# Mutating a nanobody against the DNA/RNA-binding protein Alba

The target was the DNA/RNA-binding protein Alba: MSTEARDTIFIGKKPLMAYVTSTLIQLANIPSVNIKARGLSIGRAVDVAQIIARKTENAGYSIGEIKIGSESLESQDGRTRNVSTIEIEVKRNQA

The starting nanobody, numbered sequentially along its chain, was: QVQLVESGGGMVQPGGSLRLSCAASGFTSNIIFSSWVRRAPGKGPEWVSTIFEDDGITSYADSVKGRFTISRDNAKNTLYLQMNSLKPEDTALYYCATLIIGGGRLFLHWGQGTQVTVSS

In silico complex, binder last:
Amino acid sequence: MSTEARDTIFIGKKPLMAYVTSTLIQLANIPSVNIKARGLSIGRAVDVAQIIARKTENAGYSIGEIKIGSESLESQDGRTRNVSTIEIEVKRNQA
Amino acid sequence: QVQLVESGGGMVQPGGSLRLSCAASGFTSNIIFSSWVRRAPGKGPEWVSTIFEDDGITSYADSVKGRFTISRDNAKNTLYLQMNSLKPEDTALYYCATLIIGGGRLFLHWGQGTQVTVSS
């Protein structure tokens, strides 16, 4: 069974190991995956990336580029607020 | 030659139980995890549960937590899924998958699946 490969995993409220599993499955299909999160989920994204790095350390995968940023979101009352973001690349090292 | 063969599926009434097995052959080493994934009619694949080889940590989708238990018998090279309190929404083709490391890459192996049908 196979699905279309996805290069991005968005961290939400599922158990951390669900995201670890999903990311590892994608890494079997493509050489690089980005883990993204916003706000309170940023720590969870870092945890997921670190677990993957540990489980793949002898397989030639590593943490690549890390980007932090900010997004403006409009709340229900019409006001905008900024929320922090992170993108963490996990990639296969050069063969 | 790595082969995964699932068994133990069938028809069961809501509230019933089944135990799925996934027998592996050709495997010798370097397993990262084994998982169950299911595909309901007309839907894409849904992750069910994973067990990691190195530390034995298990994890479950919220929809099955408390009802399903993943386990592995390393002496028999067999992965199990104990499914209790089955619901009609658990009806699906259940696949086992094993992720291994080889040559600096990850390789995912799948079985052919075993059908579980939960209906009154």
């Amino acid at each position: 069974m196979s699905t279309e490969a996805r290069d991005t995993i968005f961290i939400g409220k599922k158990p951390l190991m669900a995201y670890v599993t999903s990311t590892l499955i994608q890494l079997a299909n493509i050489p690089s995956v980005n883990i993204k999160a916003r706000g309170l989920s940023i720590g969870r994204a870092v945890d997921v990336a670190q677990i993957i790095a540990r489980k793949t350390e002898n397989a030639g995968y590593s943490i690549g580029e890390i980007k932090i940023g900010s997004e403006s979101l409009e709340s229900q009352d019409g006001r905008t607020r900024n929320v922090s973001t992170i993108e963490i690349e996990v990639k296969r090292n050069q063969a | 030659q790595v082969q995964l063969v699932e068994s133990g599926g069938g028809m069961v009434q809501p509230g019933g139980s089944l135990r799925l097995s996934c027998a592996a052959s050709g495997f010798t080493s370097n397993i990262i995890f084994s998982s169950w994934v299911r595909r309901a009619p007309g839907k894409g694949p849904e992750w069910v549960s994973t067990i990691f080889e190195d530390d034995g940590i298990t994890s479950y989708a919220d929809s099955v937590k408390g009802r399903f238990t993943i386990s592995r018998d390393n002496a028999k090279n067999t992965l199990y899924l104990q499914m209790n309190s089955l619901k009609p929404e658990d009806t699906a083709l259940y696949y086992c998958a094993t992720l291994i490391i080889g040559g600096g890459r990850l390789f995912l192996h799948w079985g052919q699946g075993t059908q579980v049908t939960v209906s009154s």

Every structure and binding outcome described here came from computational prediction, not from measurement.

## Ser59 to Asn and Leu106 to Gln

These mutations were predicted to reduce affinity compared with the starting design, which served as the reference until a variant beat it. In the binder's CDR2, Asn59 kept serine's contact with target Met17. In CDR3, Leu106 had rested against target Leu27, Ala28 and Tyr61, whereas Gln106 lay against target Gly60, Tyr61 and Arg92, and the binder shifted. A polar amide may have suited the nonpolar patch poorly, although its effect was not isolated. Neither mutation was kept.

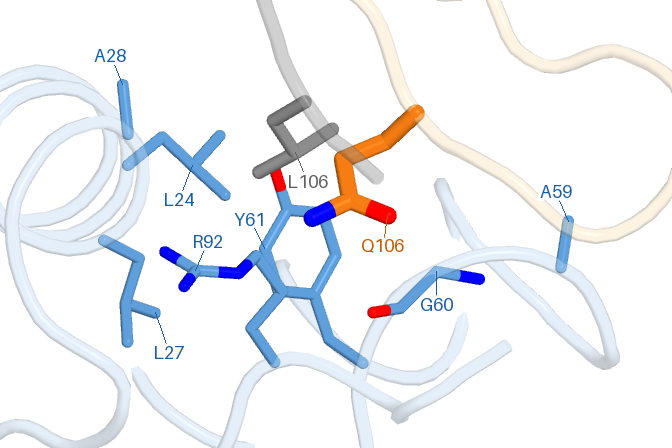
Leu106 to Gln, with the old side chain gray, the new one orange, and target residues including Leu27, Ala28 and Tyr61 blue. Each close-up shows one of several predicted models, with close polar atoms joined by dashes; only those that persist from model to model count as bonds in the text.

## Arg105 to Lys and Leu108 to Lys

Carrying these mutations, the nanobody was expected to be a weaker binder than the reference. Lys105, like the arginine before it, held a positive charge close to target Arg92. Lys108 exchanged leucine's hydrophobic contact with target Ile25 for a hydrogen bond to target Asn29. That may have been a poor trade, since water competes for exposed hydrogen bonds. The reference stood.

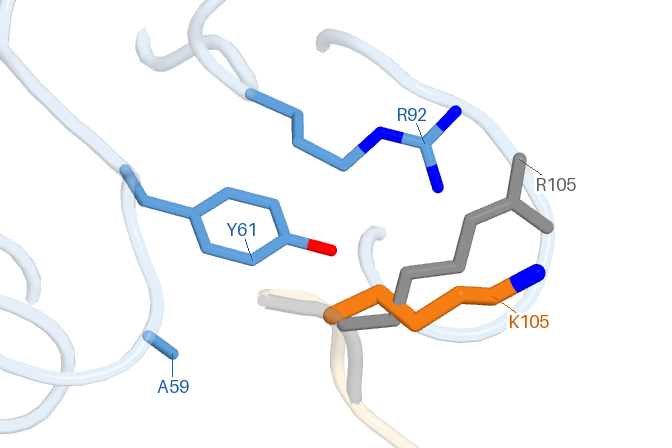
Arg105 to Lys, beside target Ala59, Tyr61 and Arg92.

## Phe33 to Tyr, Phe52 to Leu, Gly104 to Leu and Leu106 to Tyr

With these mutations in place, the modelled binder appeared to underperform the reference by a wide margin. It could not be placed reliably on Alba, so its contacts were unknown. In the reference, binder Phe33 had covered target Thr21, Leu24 and Ile25, while binder Phe52 had met target Met17, Val20 and Lys55. Altering both rings along with binder Leu106 plausibly disturbed too much of the hydrophobic interface. The set was discarded.

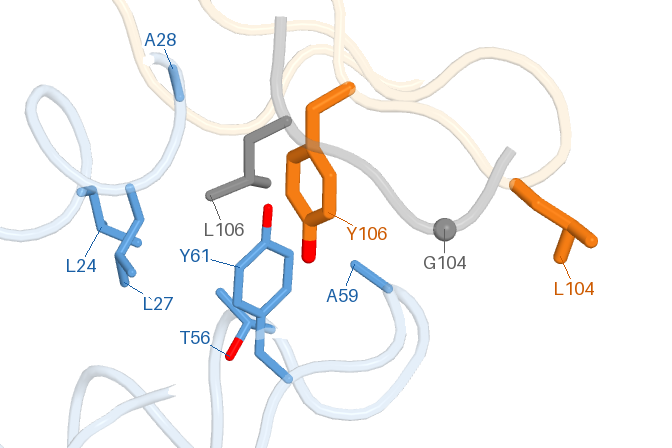
Leu106 to Tyr and Gly104 to Leu, overlaid on the reference pose near target Leu27, Ala28, Ala59 and Tyr61.

## Ile101 to Leu and Gly104 to His

This variant's predicted engagement with the target remained about steady. Leu101 touched target Ala59 as isoleucine had, and His104, like glycine, only grazed target Ala59 and Arg92. A conservative swap and a peripheral one apparently left the interface much as it was, and neither was adopted.

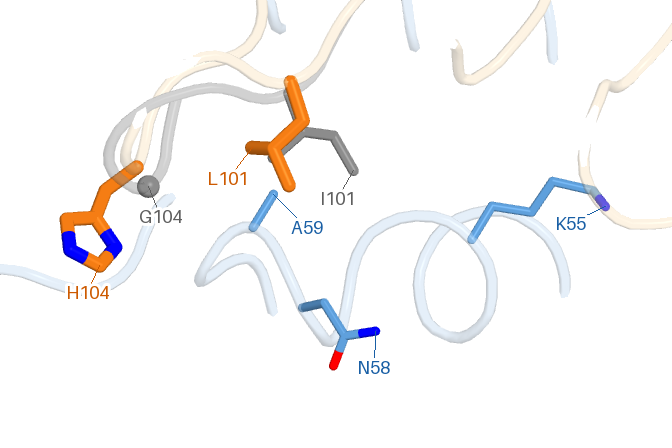
Ile101 to Leu and Gly104 to His, with target Lys55, Asn58 and Ala59.

## Thr50 to Tyr, Arg105 to Tyr, Leu106 to Ile and Leu108 to Lys

Calculations indicated that these mutations disfavored complex formation. Tyr50 still touched target Thr21 but lost threonine's hydrogen bond to it, and Lys108 met target Ala28 in place of Ile25. Tyr105 removed the like charge near target Arg92, and Ile106 added a backbone hydrogen bond to target Tyr61. Elsewhere, binder Trp47 moved from target Ala18 to Ile25, and binder Ser59 left target Met17. The losses seemingly outweighed the gains, and the reference was retained.

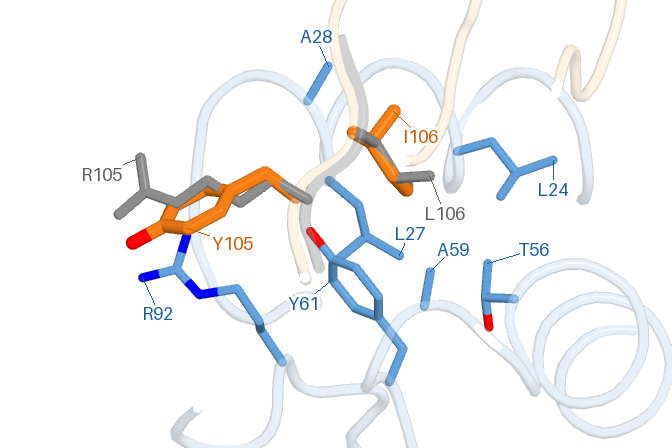
Leu106 to Ile and Arg105 to Tyr, with target Leu27, Ala28, Tyr61 and Arg92.

## Thr50 to Ser, Asp54 to Ala, Arg105 to Asn and Leu106 to Tyr

In silico, these mutations lowered affinity sharply. No dependable arrangement of the complex emerged, leaving only the old contacts to reason from. Alanine could not reproduce the salt bridge from binder Asp54 to target Lys55, and tyrosine may again have been too bulky for the site of binder Leu106. The other mutations could also have contributed, and none was kept.

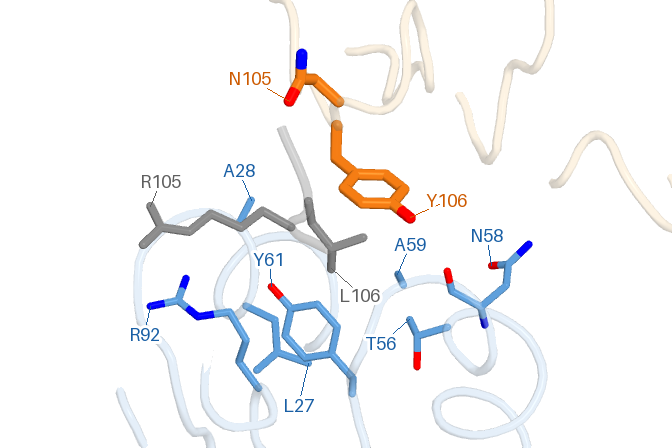
Leu106 to Tyr and Arg105 to Asn, overlaid on the reference pose near target Leu27, Ala28, Tyr61 and Arg92.

## Leu99 to Lys

This single mutation was predicted to reduce affinity greatly compared with the reference. Leu99, in CDR3, had lain against target Leu24, and with lysine there the binder found no trustworthy placement. A long, positively charged side chain was probably hard to accommodate against this nonpolar stretch of helix. Leucine stayed.

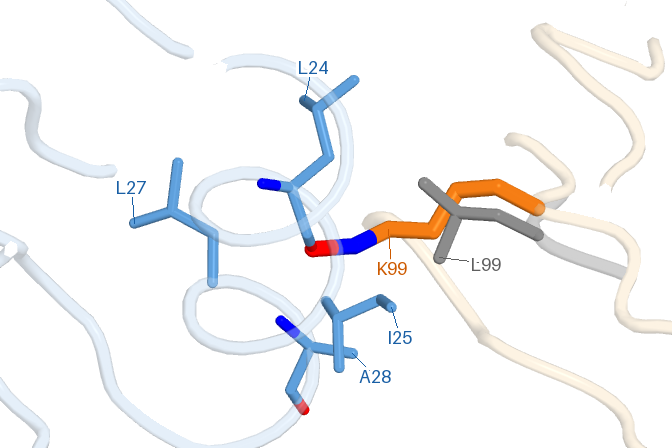
Leu99 to Lys, with target Leu24, Ile25, Leu27 and Ala28.

## Leu99 to Asp

Carrying Asp99, the nanobody was expected to bind about as well as the reference. Aspartate only brushed target Leu24 and Ala28, but binder Phe52 gained contact with target Leu24, and binder Arg105 formed hydrogen bonds to the backbone of target Ala28 and Ala59. Leucine's contact thus seemed dispensable, suggesting that lysine's problem had been its length or the sign of its charge. Asp99 was not carried forward.

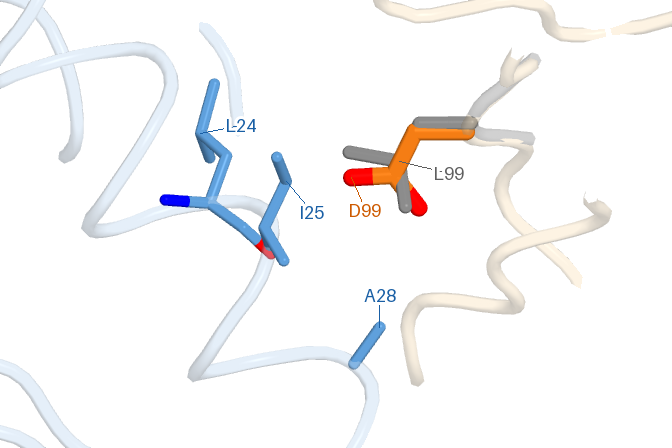
Leu99 to Asp, with target Leu24, Ile25 and Ala28.

## Thr58 to Ile and Gly104 to Asn

This variant's predicted engagement with the target intensified. Binder position 58 had no stable target contact before or after, and Asn104 skimmed target Ala59, Tyr61 and Arg92 just as glycine had. The contacts did not explain the gain. Both mutations were kept, making this variant the reference.

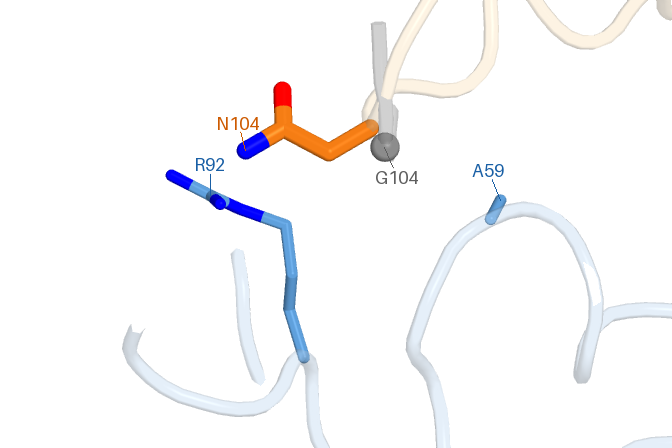
Gly104 to Asn, near target Ala59 and Arg92.

## Ile32 to Pro and Arg105 to Glu

Calculations indicated that this pair disfavored complex formation relative to the new reference. Glu105 turned the like-charge pairing with target Arg92 into a salt bridge. In CDR1, however, Pro32 lost isoleucine's contact with target Lys55. Binder Phe33 also left target Ile25, and binder Leu106 left target Leu27. Proline restricts the backbone and may have distorted CDR1, masking any benefit from the salt bridge. Both mutations were dropped.

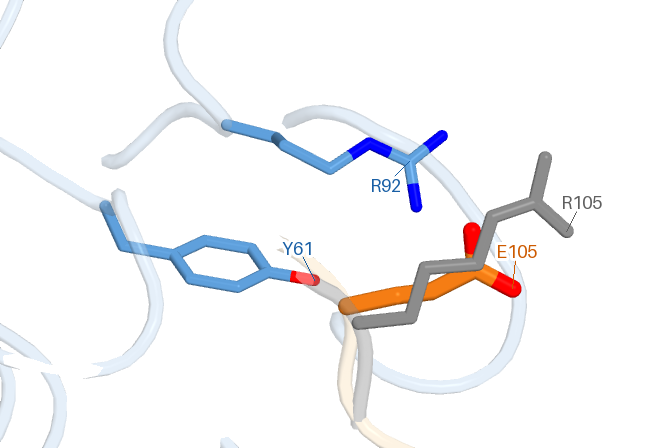
Arg105 to Glu, beside target Tyr61 and Arg92.

## Ile57 to Phe and Leu106 to Ile

With these mutations in place, the modelled binder appeared to underperform the reference. Phe57 maintained contact with target Met17. Ile106 kept leucine's neighbors, target Leu27, Ala28, Thr56 and Tyr61, and added a backbone hydrogen bond to that tyrosine. Nothing in these contacts accounted for the decline, and the reference was unchanged.

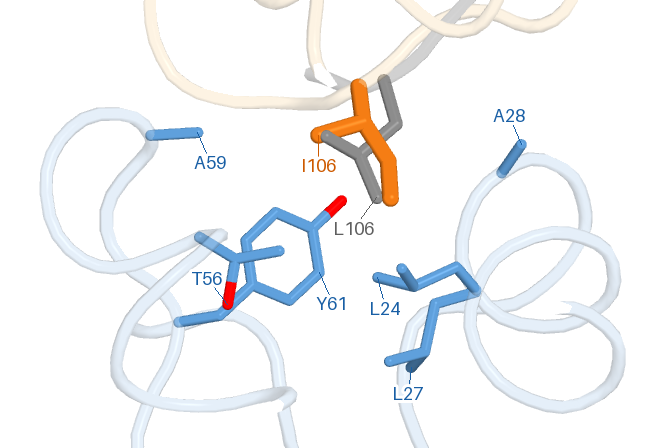
Leu106 to Ile, among target Leu27, Ala28, Thr56 and Tyr61.

## Thr50 to Tyr, Phe52 to Leu, Asp54 to Tyr and Ser59 to Met

In silico, these CDR2 mutations lowered affinity. Tyr50 lost the hydrogen bond to target Thr21, and Tyr54 lost the salt bridge to target Lys55. Leu52 gave up the ring's contacts with target Val20 and Lys55, and both it and Met59 sat against target Met17 and Thr21. The added nonpolar contact apparently could not replace well-matched polar partners and the reach of phenylalanine. The set was not kept.

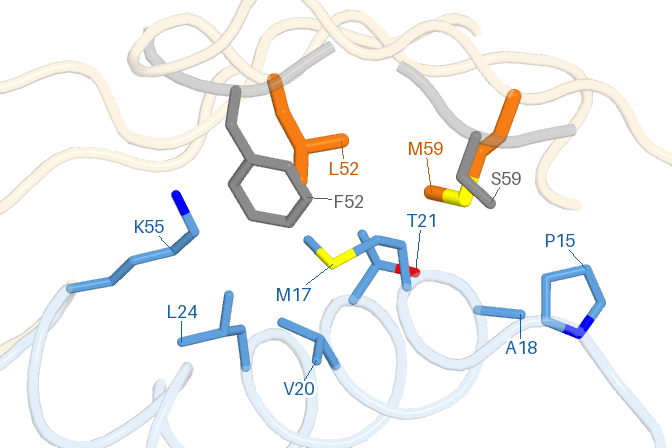
Phe52 to Leu and Ser59 to Met, with target Met17, Val20, Thr21 and Lys55.

## Ile57 to Leu and Leu106 to Tyr

This pair was predicted to reduce affinity severely compared with the reference. Leu57 still touched target Met17, but Tyr106 abandoned target Leu27 and Ala28, lying against target Thr56, Ala59 and Tyr61. Binder Phe52 also lost target Val20. Every variant containing Tyr106 had fared far worse, suggesting that the ring did not fit leucine's niche, although it was never tested alone. The pair was discarded.

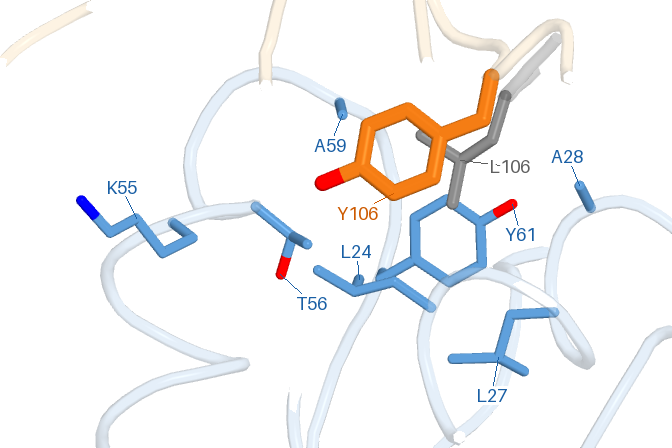
Leu106 to Tyr, with target Leu27, Ala28, Thr56, Ala59 and Tyr61.

## Ile32 to Thr and Asp55 to Tyr

Carrying these mutations, the nanobody was expected to be a much weaker binder than the reference. Binder Ile32 had leaned on target Lys55, and binder Asp55 had formed a salt bridge with it, but their replacements hardly reached it. Lysine offers both a hydrocarbon stem and a charged tip, and loosening the hold on both plausibly explained the large drop. Neither mutation was retained.

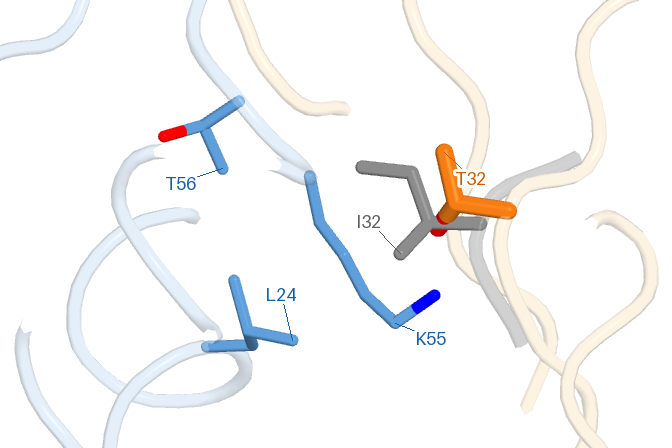
Ile32 to Thr, near target Leu24, Lys55 and Thr56.

## Ile32 to Leu

With Leu32 in place, the modelled binder appeared to outbind the reference. Leucine preserved the contact with target Lys55 and also reached target Leu24. Binder Trp47 gained target Met17, and binder Trp110 took over target Ile25 from binder Phe33. Leucine has isoleucine's size but branches farther from the backbone, so the gain probably came from shape. This variant became the reference.

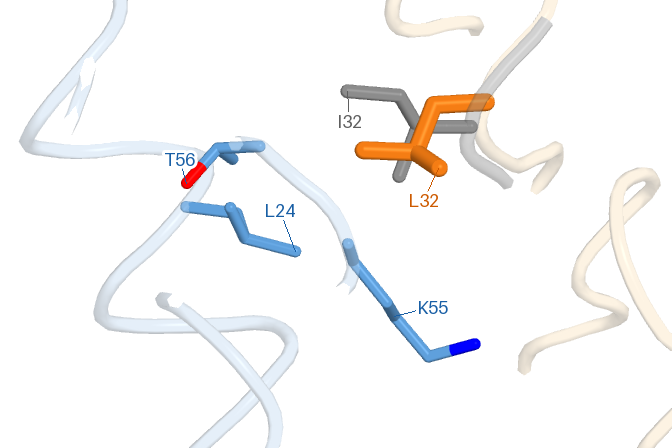
Ile32 to Leu, near target Leu24, Lys55 and Thr56.

## Ser29 to Tyr, Ile57 to Val, Leu99 to Val and Leu108 to Val

This variant's predicted engagement with the target strengthened. Neither Tyr29 nor Val57 made lasting contact with Alba. Val99 left target Leu24 and only grazed Ile25, while Val108 met target Ala28 in place of Ile25. Binder Phe33 regained target Ile25, binder Pro45 reached target Thr3, and binder Arg105 hydrogen-bonded to the backbone of target Ala28, although binder Leu106 lost target Leu27. Smaller side chains may have let their neighbors settle against the target, but no single mutation could be credited. All four entered the reference.

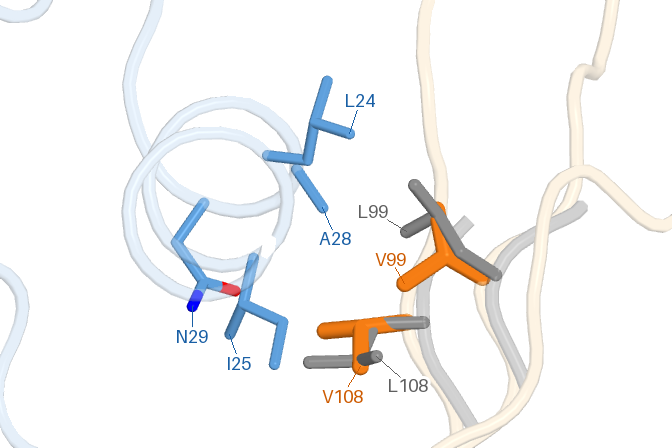
Leu108 to Val and Leu99 to Val, with target Leu24, Ile25, Ala28 and Asn29.

## Phe33 to Ile

Calculations indicated that this mutation was roughly neutral toward complex formation. Ile33 held target Thr21 and Leu24 but not Ile25, which binder Val108 picked up. Binder Phe52 gained target Val20, while binder Gly111 lost a backbone hydrogen bond with target Met1. These changes seemed to balance, suggesting that an aliphatic side chain could stand in for the ring. Phenylalanine was retained.

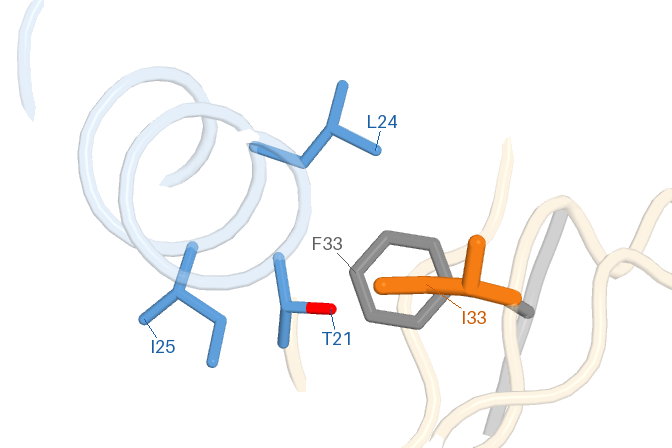
Phe33 to Ile, with target Thr21, Leu24 and Ile25.

## The final design

The best design overall was: QVQLVESGGGMVQPGGSLRLSCAASGFTYNILFSSWVRRAPGKGPEWVSTIFEDDGVISYADSVKGRFTISRDNAKNTLYLQMNSLKPEDTALYYCATVIIGGNRLFVHWGQGTQVTVSS

It carried Ser29 to Tyr, Ile32 to Leu, Ile57 to Val, Thr58 to Ile, Leu99 to Val, Gly104 to Asn and Leu108 to Val. It was predicted to bind far better than the starting nanobody, and its interface was modelled with confidence.

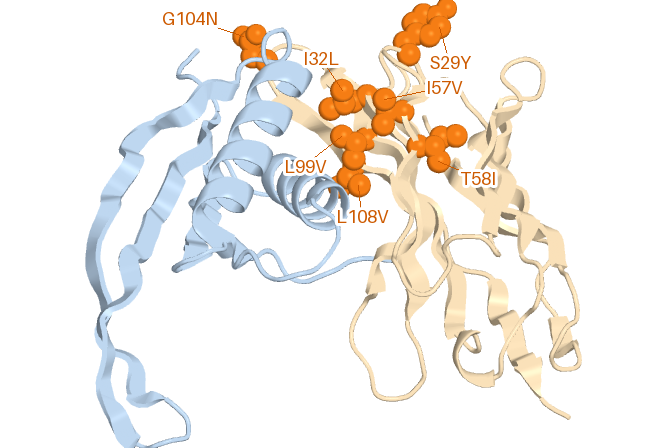
The final complex, with the target pale blue, the binder pale orange, and side chains that differ from the start as orange spheres.

## What Alba wants from a binder

The predictions favored hydrophobic cover for the target helix running from Met17 to Ala28. The binder supplied it through Leu32, Phe33, Trp47, Phe52, Leu106 and Val108. Leucine at binder position 32 was the only improvement traced to a single mutation. Position 33 accepted isoleucine as well as phenylalanine, whereas every variant that replaced Leu106 fared worse. Binder framework residues Val37, Pro45, Tyr95 and Trp110 gathered around target Met1 but were never varied.

The predictions also favored keeping specific polar partners: binder Thr50 for its hydrogen bond to target Thr21, and acidic binder Asp54 and Asp55 for their salt bridges to target Lys55. Binder position 99 tolerated the short side chains of aspartate and valine, and position 104, at the rim, accepted histidine or asparagine.

The clearest thing to avoid was lysine at binder position 99. Variants with several mutations also argued against tyrosine at 106, lysine at 108, proline or threonine at 32, and leucine at 52. A new hydrogen bond or salt bridge did not guarantee better predicted binding, so each had to be weighed against what the rest of the interface lost.